# A helical minibinder against a Corynebacterium DUF488 protein

A tryptophan on a target helix, with aspartates to one side and a hydrophobic patch to the other, was the most distinctive residue of this site. The target was a DUF488 domain-containing protein from Corynebacterium, and the binder was a helical design of 64 residues. Nothing here was assayed: every structure and outcome came from a computational prediction.

Target sequence: MSDMKLFTVGYSKKSAEEFFDLLRDNGVKRVVDIRRHNTNQLAGFTKQDDLAWFLDVIVGIDYEHVLELAPSEELMHAYRKEGLPFDEFAEKLRKQFDDRKMPTKATFDCAALLCSEADPSTCHRLVAAEYLAEKWSGVEVIHL

Starting binder: STRETIRKIFALIDALNGEILHKYMAQLRARLARQGGLSRAQILEERLESLQAARAEQEAEEAQ

Here is the predicted structure of the unmutated complex.
Amino acid sequence: MSDMKLFTVGYSKKSAEEFFDLLRDNGVKRVVDIRRHNTNQLAGFTKQDDLAWFLDVIVGIDYEHVLELAPSEELMHAYRKEGLPFDEFAEKLRKQFDDRKMPTKATFDCAALLCSEADPSTCHRLVAAEYLAEKWSGVEVIHL
Amino acid sequence: STRETIRKIFALIDALNGEILHKYMAQLRARLARQGGLSRAQILEERLESLQAARAEQEAEEAQ
Repeated sequence: MSDMKLFTVGYSKKSAEEFFDLLRDNGVKRVVDIRRHNTNQLAGFTKQDDLAWFLDVIVGIDYEHVLELAPSEELMHAYRKEGLPFDEFAEKLRKQFDDRKMPTKATFDCAALLCSEADPSTCHRLVAAEYLAEKWSGVEVIHL
Repeated sequence: STRETIRKIFALIDALNGEILHKYMAQLRARLARQGGLSRAQILEERLESLQAARAEQEAEEAQ
């Protein structure tokens, strides 16, 4: 039995139309950006200020950047550059989440956790979504 | 129509270099913040016009 939906989404390998239509068609109300770095040179519509503005103007979706669900710089480096396996990365990331103050459940109702990867299976959004679903009752996780 | 304008915006977003896209969107965002009171349709038309200018700049650079 669920009383809220929590989505995840990645922007890689999607056109702008595919990305924004996917969010709208699924009833997403807020993008919760969990990337640690979202102001770098990335895909054109995905820089933080541009993305927030596109979401608002084109599809009327809210935007929030939630660093509490991003890996630390050190952990991200270990995973991406030093070959830390995903299961060890996930374990360490959950411990980081335990030490942080998370936003309230309301923040995540009909929200989509955003990172870059097309496949959630190797993305920290998988870990974040599972962590939140364990933390609160009645959460249905939907990977877009 | 608004739907047609949005479709054109999506096509331009996908065609544009990210740096050029960001430059033009940042400039437009700053300009529209000063204006206030614009409807969504007016904002979308301003966006389309800005993205078309961005594409013209990109095409000029590619011709070099």

The binder's first helix lay against target Ala16, Phe20 and their neighbours. Its second ran past target Gln41, Lys47 and Asp50 to Trp53, and its third covered Trp53 and Val57.

## Around target Trp53 and Val57

The first trial changed binder Ile43 to Ala, shortening a third-helix side chain that rested on target Val57. Computed binding went up sharply, and this design became the template, the running best on which further edits were made. Ala43 only grazed Val57, so added contact did not explain the gain. The branched isoleucine may have been an awkward fit among the side chains then surrounding it.

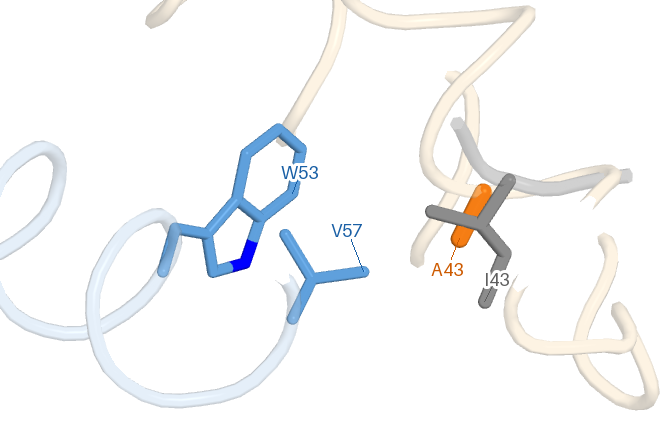
Binder Ile43 to Ala beside target Trp53 and Val57, with the old side chain gray, the new one orange and target residues blue. Here and below, any dashes link polar atoms that lie close in one sampled model; the text follows the consensus of the predictions, so the two can differ.

On the second helix, binder Leu28 leaned on target Trp53, and the next edit was Leu28 to Trp. The design fell far behind in the prediction and was dropped. The model could not place the binder with confidence, so I could only guess that a second indole found too little room beside the target's own.

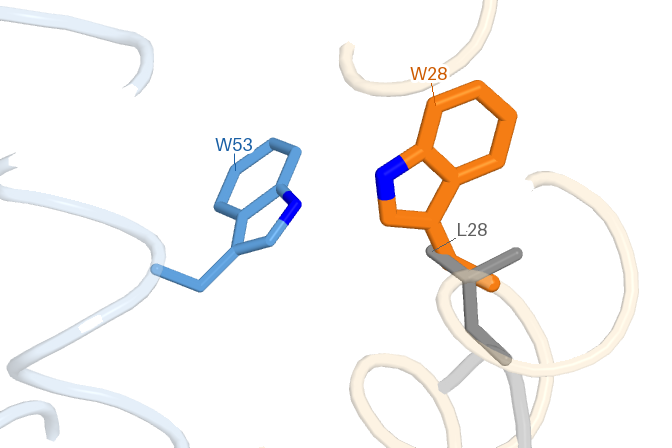
Binder Leu28 to Trp, with target Trp53.

Binder Arg29 to Val replaced a residue that lay along target Asp49 and Trp53 and formed a salt bridge with Asp50. The predicted effect was strongly negative, and Arg29 stayed. No reliable arrangement of the complex emerged. Arginine can lie against an aromatic ring while pairing with a carboxylate, and a short, neutral valine presumably could not fill that double role.

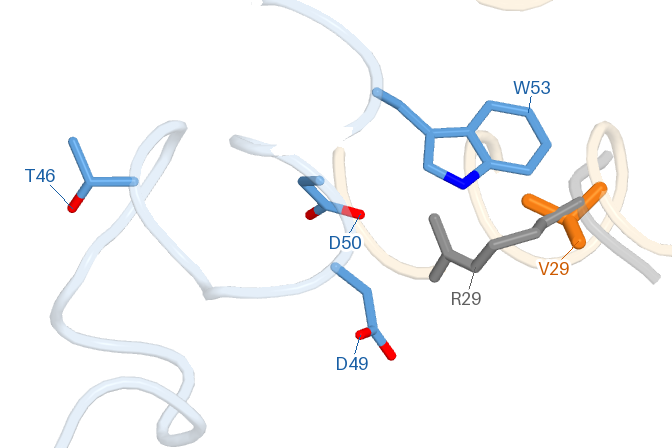
Binder Arg29 to Val, with target Asp49, Asp50 and Trp53.

On the third helix, binder Arg40 donated hydrogen bonds to the backbone of target Val57 and Ile58. With Arg40 to Met, the modelled interaction got much weaker, and the template was unchanged. Met40 merely brushed Val57. Carbonyls near the end of a helix often lack partners within it, and methionine's inability to donate to them was a plausible cost.

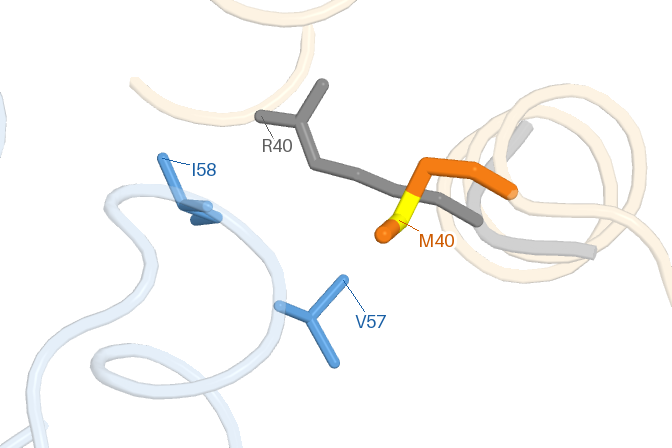
Binder Arg40 to Met, with target Val57 and Ile58.

The next trial combined binder His22 to Ser with Leu32 to Trp, both on the second helix. In this template His22 made only glancing contact with target Lys47 and Asp50, while Leu32 sat against Trp53. By the model, the variant was far less likely to bind, and neither edit was kept. Ser22 hydrogen-bonded to Lys47 and Trp32 still met Trp53, so the contacts offered no clear explanation, and neither edit could be singled out.

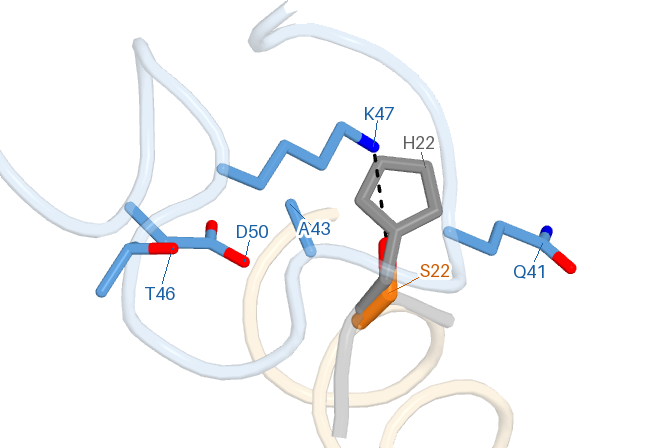
Binder His22 to Ser, with target Gln41, Lys47 and Asp50.

Binder Arg47 to Trp altered a third-helix residue that stretched across target Trp53, Phe54 and Val57. The design came out about level in the prediction, and the template kept its arginine. Trp47 held the same partners and reached target Ile58, while binder Arg29 settled against target Asp50. The positive charge at position 47 therefore seemed dispensable, although covering more hydrophobic surface brought no evident benefit.

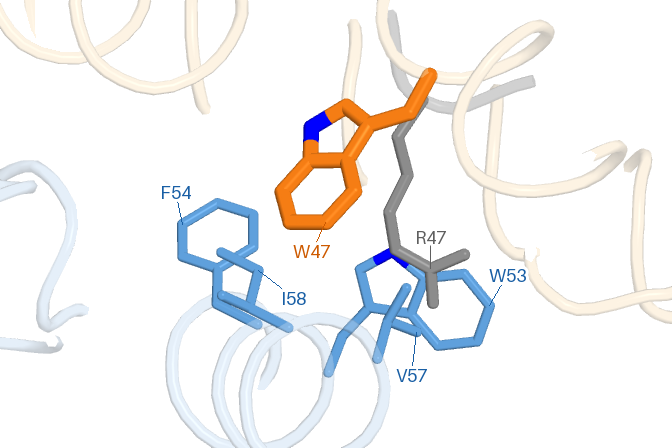
Binder Arg47 to Trp, with target Trp53, Phe54, Val57 and Ile58.

## The Phe20 patch and the edges of the site

In the first helix, binder Phe10 nestled among target Ala16, Glu17, Phe20 and Ile58. The edit Phe10 to Tyr came out ahead in the prediction and joined Ala43 in the template. Tyr10 touched the same residues, leaving the gain without an obvious structural cause. A ring tipped with a hydroxyl may have suited a patch where hydrophobic and charged side chains met, but no new hydrogen bond was seen.

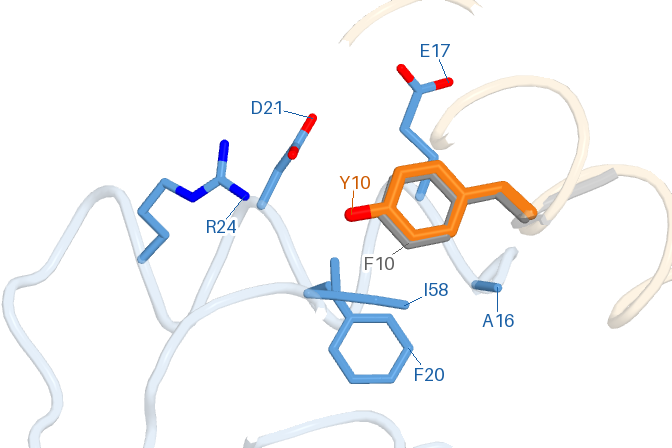
Binder Phe10 to Tyr, with target Ala16, Glu17, Phe20 and Ile58 among the residues drawn.

Binder Glu19 to Ser and Leu51 to Trp were tried together. Glu19, on the second helix, touched and hydrogen-bonded to target Gln41, and Leu51, on the third, just reached target Phe54. Computed binding dropped steeply, and both edits were discarded. The model gave no trustworthy placement to inspect. A lost polar contact, crowding by the indole, or both could have been responsible.

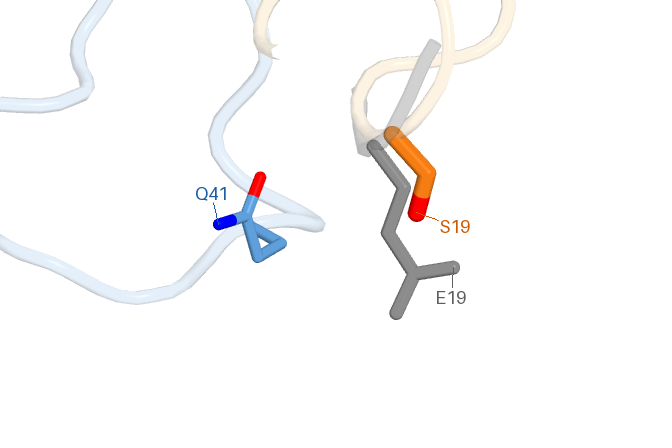
Binder Glu19 to Ser, with target Gln41.

Binder Gln27 to Arg changed a second-helix residue that had no consistent contact with the target. The predicted effect was neutral, and Gln27 remained. The arginine found no steady partner either, which suggested that a positive charge placed outside the contact surface did little, even with an acidic site.

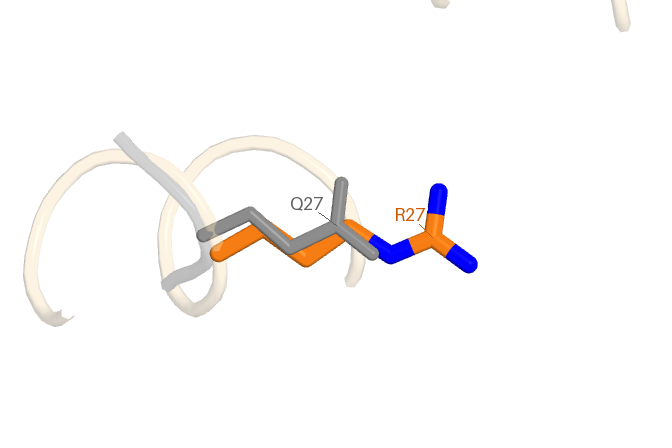
Binder Gln27 to Arg, with no target residue near enough to be drawn.

## The Val57 backbone and the charges around Asp50

Binder Arg40 to His returned to the residue that bonded to the backbone of target Val57 and Ile58. The modelled interaction got weaker, and the edit was not carried forward from this trial. His40 lay against Val57 and kept a hydrogen bond to its backbone, but the bond to Ile58 was gone. In this setting, the shorter donor apparently replaced only part of what arginine supplied.

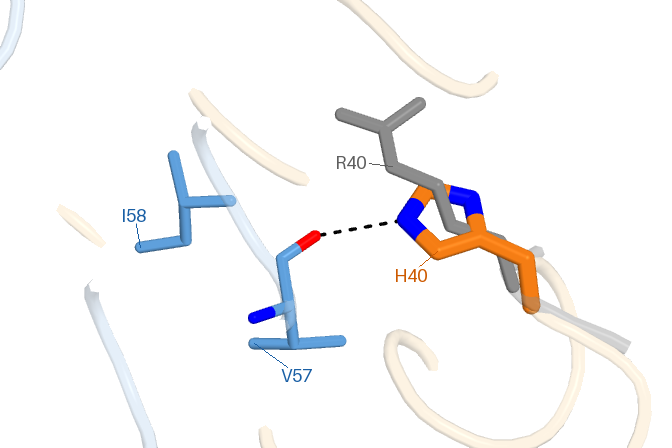
Binder Arg40 to His, with target Val57 and Ile58.

Next came binder Glu19 to His with His22 to Asp. Glu19 was hydrogen-bonded to target Gln41, and His22 now lay against target Lys47 and Asp50, with a hydrogen bond to the latter. The pair came out behind in the prediction and was set aside. His19 preserved the bond to Gln41. Asp22 made a salt bridge with Lys47 but also brought its negative charge close to Asp50. That repulsion may have outweighed the new bridge, though the edit at position 19 could also have contributed.

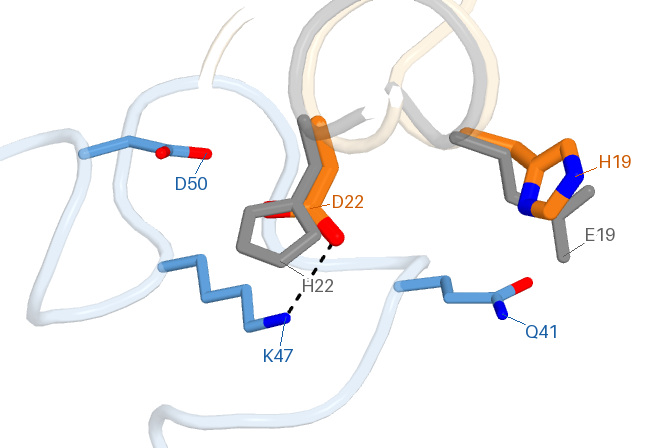
Binder His22 to Asp and Glu19 to His, with target Gln41, Lys47 and Asp50.

Binder Arg29 to Tyr put a ring in place of the side chain that touched target Asp49, Asp50 and Trp53 and paired with the charge of Asp50. Computed binding went down a long way, so the template stood. Tyr29 still met Asp49 and Trp53, but had no salt bridge. Nearby, binder Met25 traded Trp53 for Asp50, and target Val57 gained contact with binder Ala43 while losing Arg47. Since valine and tyrosine had both fared badly despite their different sizes, the missing charge was the likeliest common cause.

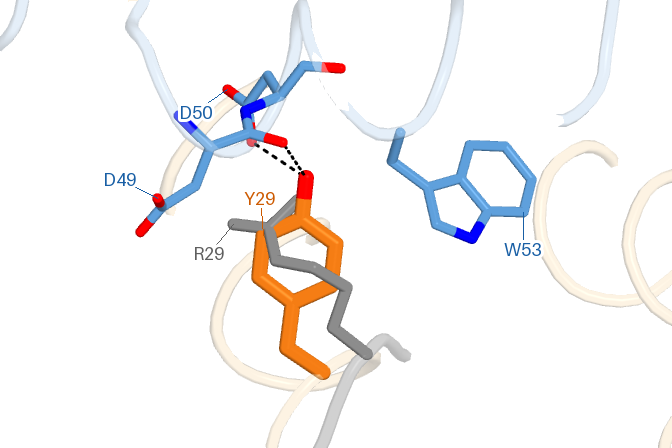
Binder Arg29 to Tyr, with target Asp49, Asp50 and Trp53.

## The aromatic face of target Phe45, Trp53 and Phe54

One trial joined binder Leu21 to Phe with Arg47 to Glu. Leu21, on the second helix, rested on target Phe45, and Arg47 on target Trp53 and Val57. The predicted effect was large and negative, and neither edit was adopted. Phe21 spread over target Gly44, Phe45, Asp50 and Phe54, while Glu47 touched Trp53 and Phe54 and hydrogen-bonded to Trp53.

Binder Met25 and Ala43 gained contacts too, but binder Glu19, His22 and Leu28 no longer fitted closely against target Gln41, Asp50 and Trp53, respectively. The larger ring may have displaced the second helix, or the glutamate may have been unwelcome near an acidic surface. The trial could not separate these possibilities.

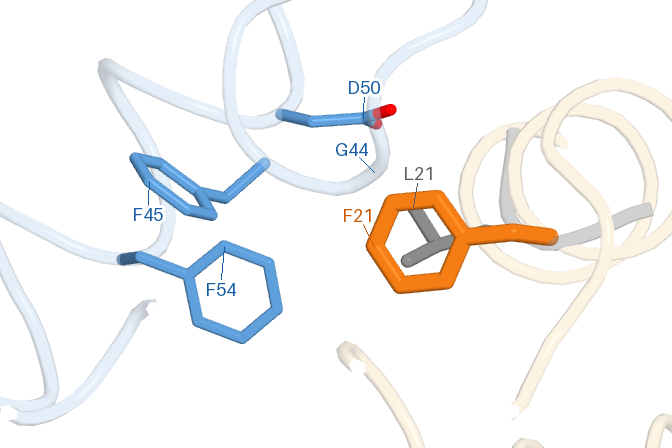
Binder Leu21 to Phe, with target Gly44, Phe45, Asp50 and Phe54.

Binder Arg40 to His was then paired with Arg47 to Ala, replacing both the donor to the backbone of target Val57 and Ile58 and the side chain lying over Trp53 and Val57. By the model, this design was more likely to bind, and it became the template. His40 sat against target Asp56 and Val57 without the backbone bonds, and Ala47 touched Trp53. Binder Ala43 also met Trp53, and Met25 reached target Asp50.

Because His40 alone had been unfavorable on the same template, Ala47 evidently made the difference, at least alongside histidine. Small side chains may have let the third helix settle against the indole. Ala47 was never tried alone.

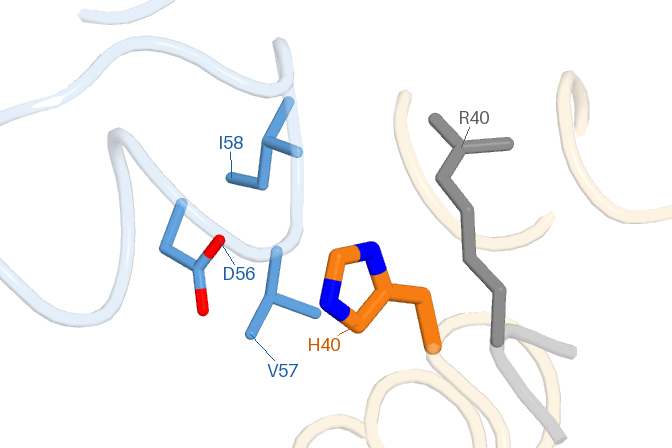
Binder Arg40 to His, with target Asp56, Val57 and Ile58.

Binder Ile13 to Val trimmed a first-helix residue in contact with target Ala16, Phe45 and Phe54. Computed binding held roughly steady, and Ile13 was retained. Valine reached the same partners, so this hydrophobic spot seemed to tolerate a branched side chain one carbon smaller.

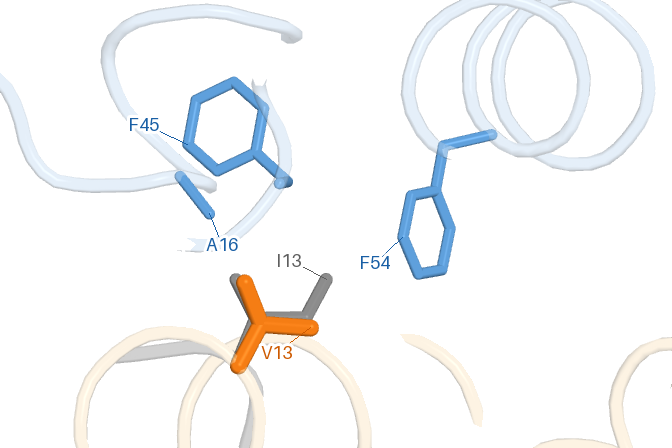
Binder Ile13 to Val, with target Ala16, Phe45 and Phe54.

Binder Ala43 to Ile restored the starting residue at a position that now touched target Trp53. The modelled interaction was about as strong as before, and the template kept Ala43. Ile43 also lay on Trp53, while binder His40 exchanged its packing against target Asp56 and Val57 for a hydrogen bond to the Val57 backbone. Alanine's large early advantage thus appeared to depend on its surroundings, perhaps on the long arginines that had once flanked it.

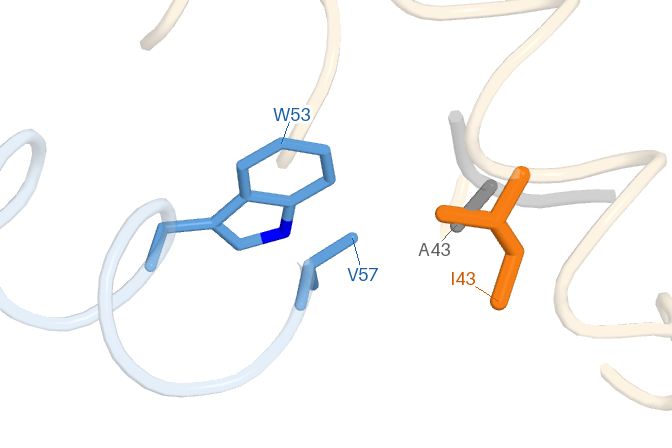
Binder Ala43 to Ile, with target Trp53 and Val57.

## The whole interface

The best design carried Phe10 to Tyr, Arg40 to His, Ile43 to Ala and Arg47 to Ala. It came out far ahead of the starting binder in the prediction, with a confidently modelled interface.

Final binder: STRETIRKIYALIDALNGEILHKYMAQLRARLARQGGLSHAQALEEALESLQAARAEQEAEEAQ

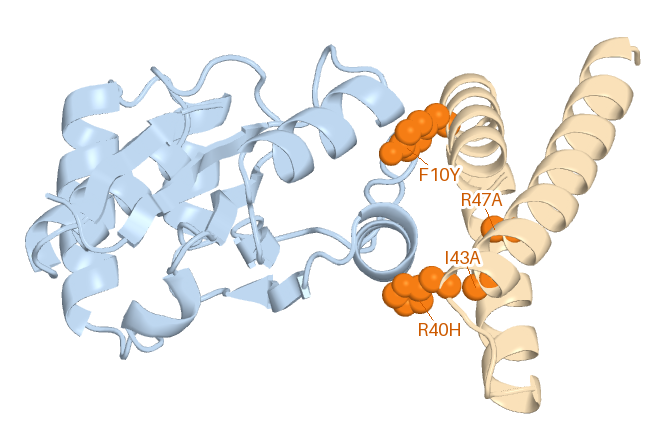
The final complex, with the target pale blue, the binder pale orange and the side chains that differ from the start as orange spheres.

The predictions favored a binder that surrounded target Trp53 with aliphatic side chains and met target Asp50 with a positive charge. Binder Arg29 was the clearest requirement, with Met25, Leu28 and the alanines at 43 and 47 completing the contact around the indole. On the first helix, they favored tyrosine over phenylalanine at position 10 and accepted isoleucine or valine at 13. Binder Glu19 and His22 served the polar edge and Leu21 covered target Phe45, although these were changed only in paired edits. Binder Asp14, bonded to the backbone of target Ala16, and Leu44, on target Val57, went untested, as did Met25.

On the third helix, the predictions favored a combination: position 40 did better with arginine than with histidine or methionine while Arg47 was present, but His40 with Ala47 did better still. They argued against a neutral residue at binder position 29, tryptophan at 28 and methionine at 40, and, less certainly, against acidic residues at 22 or 47 and extra bulk at 21, 32 or 51.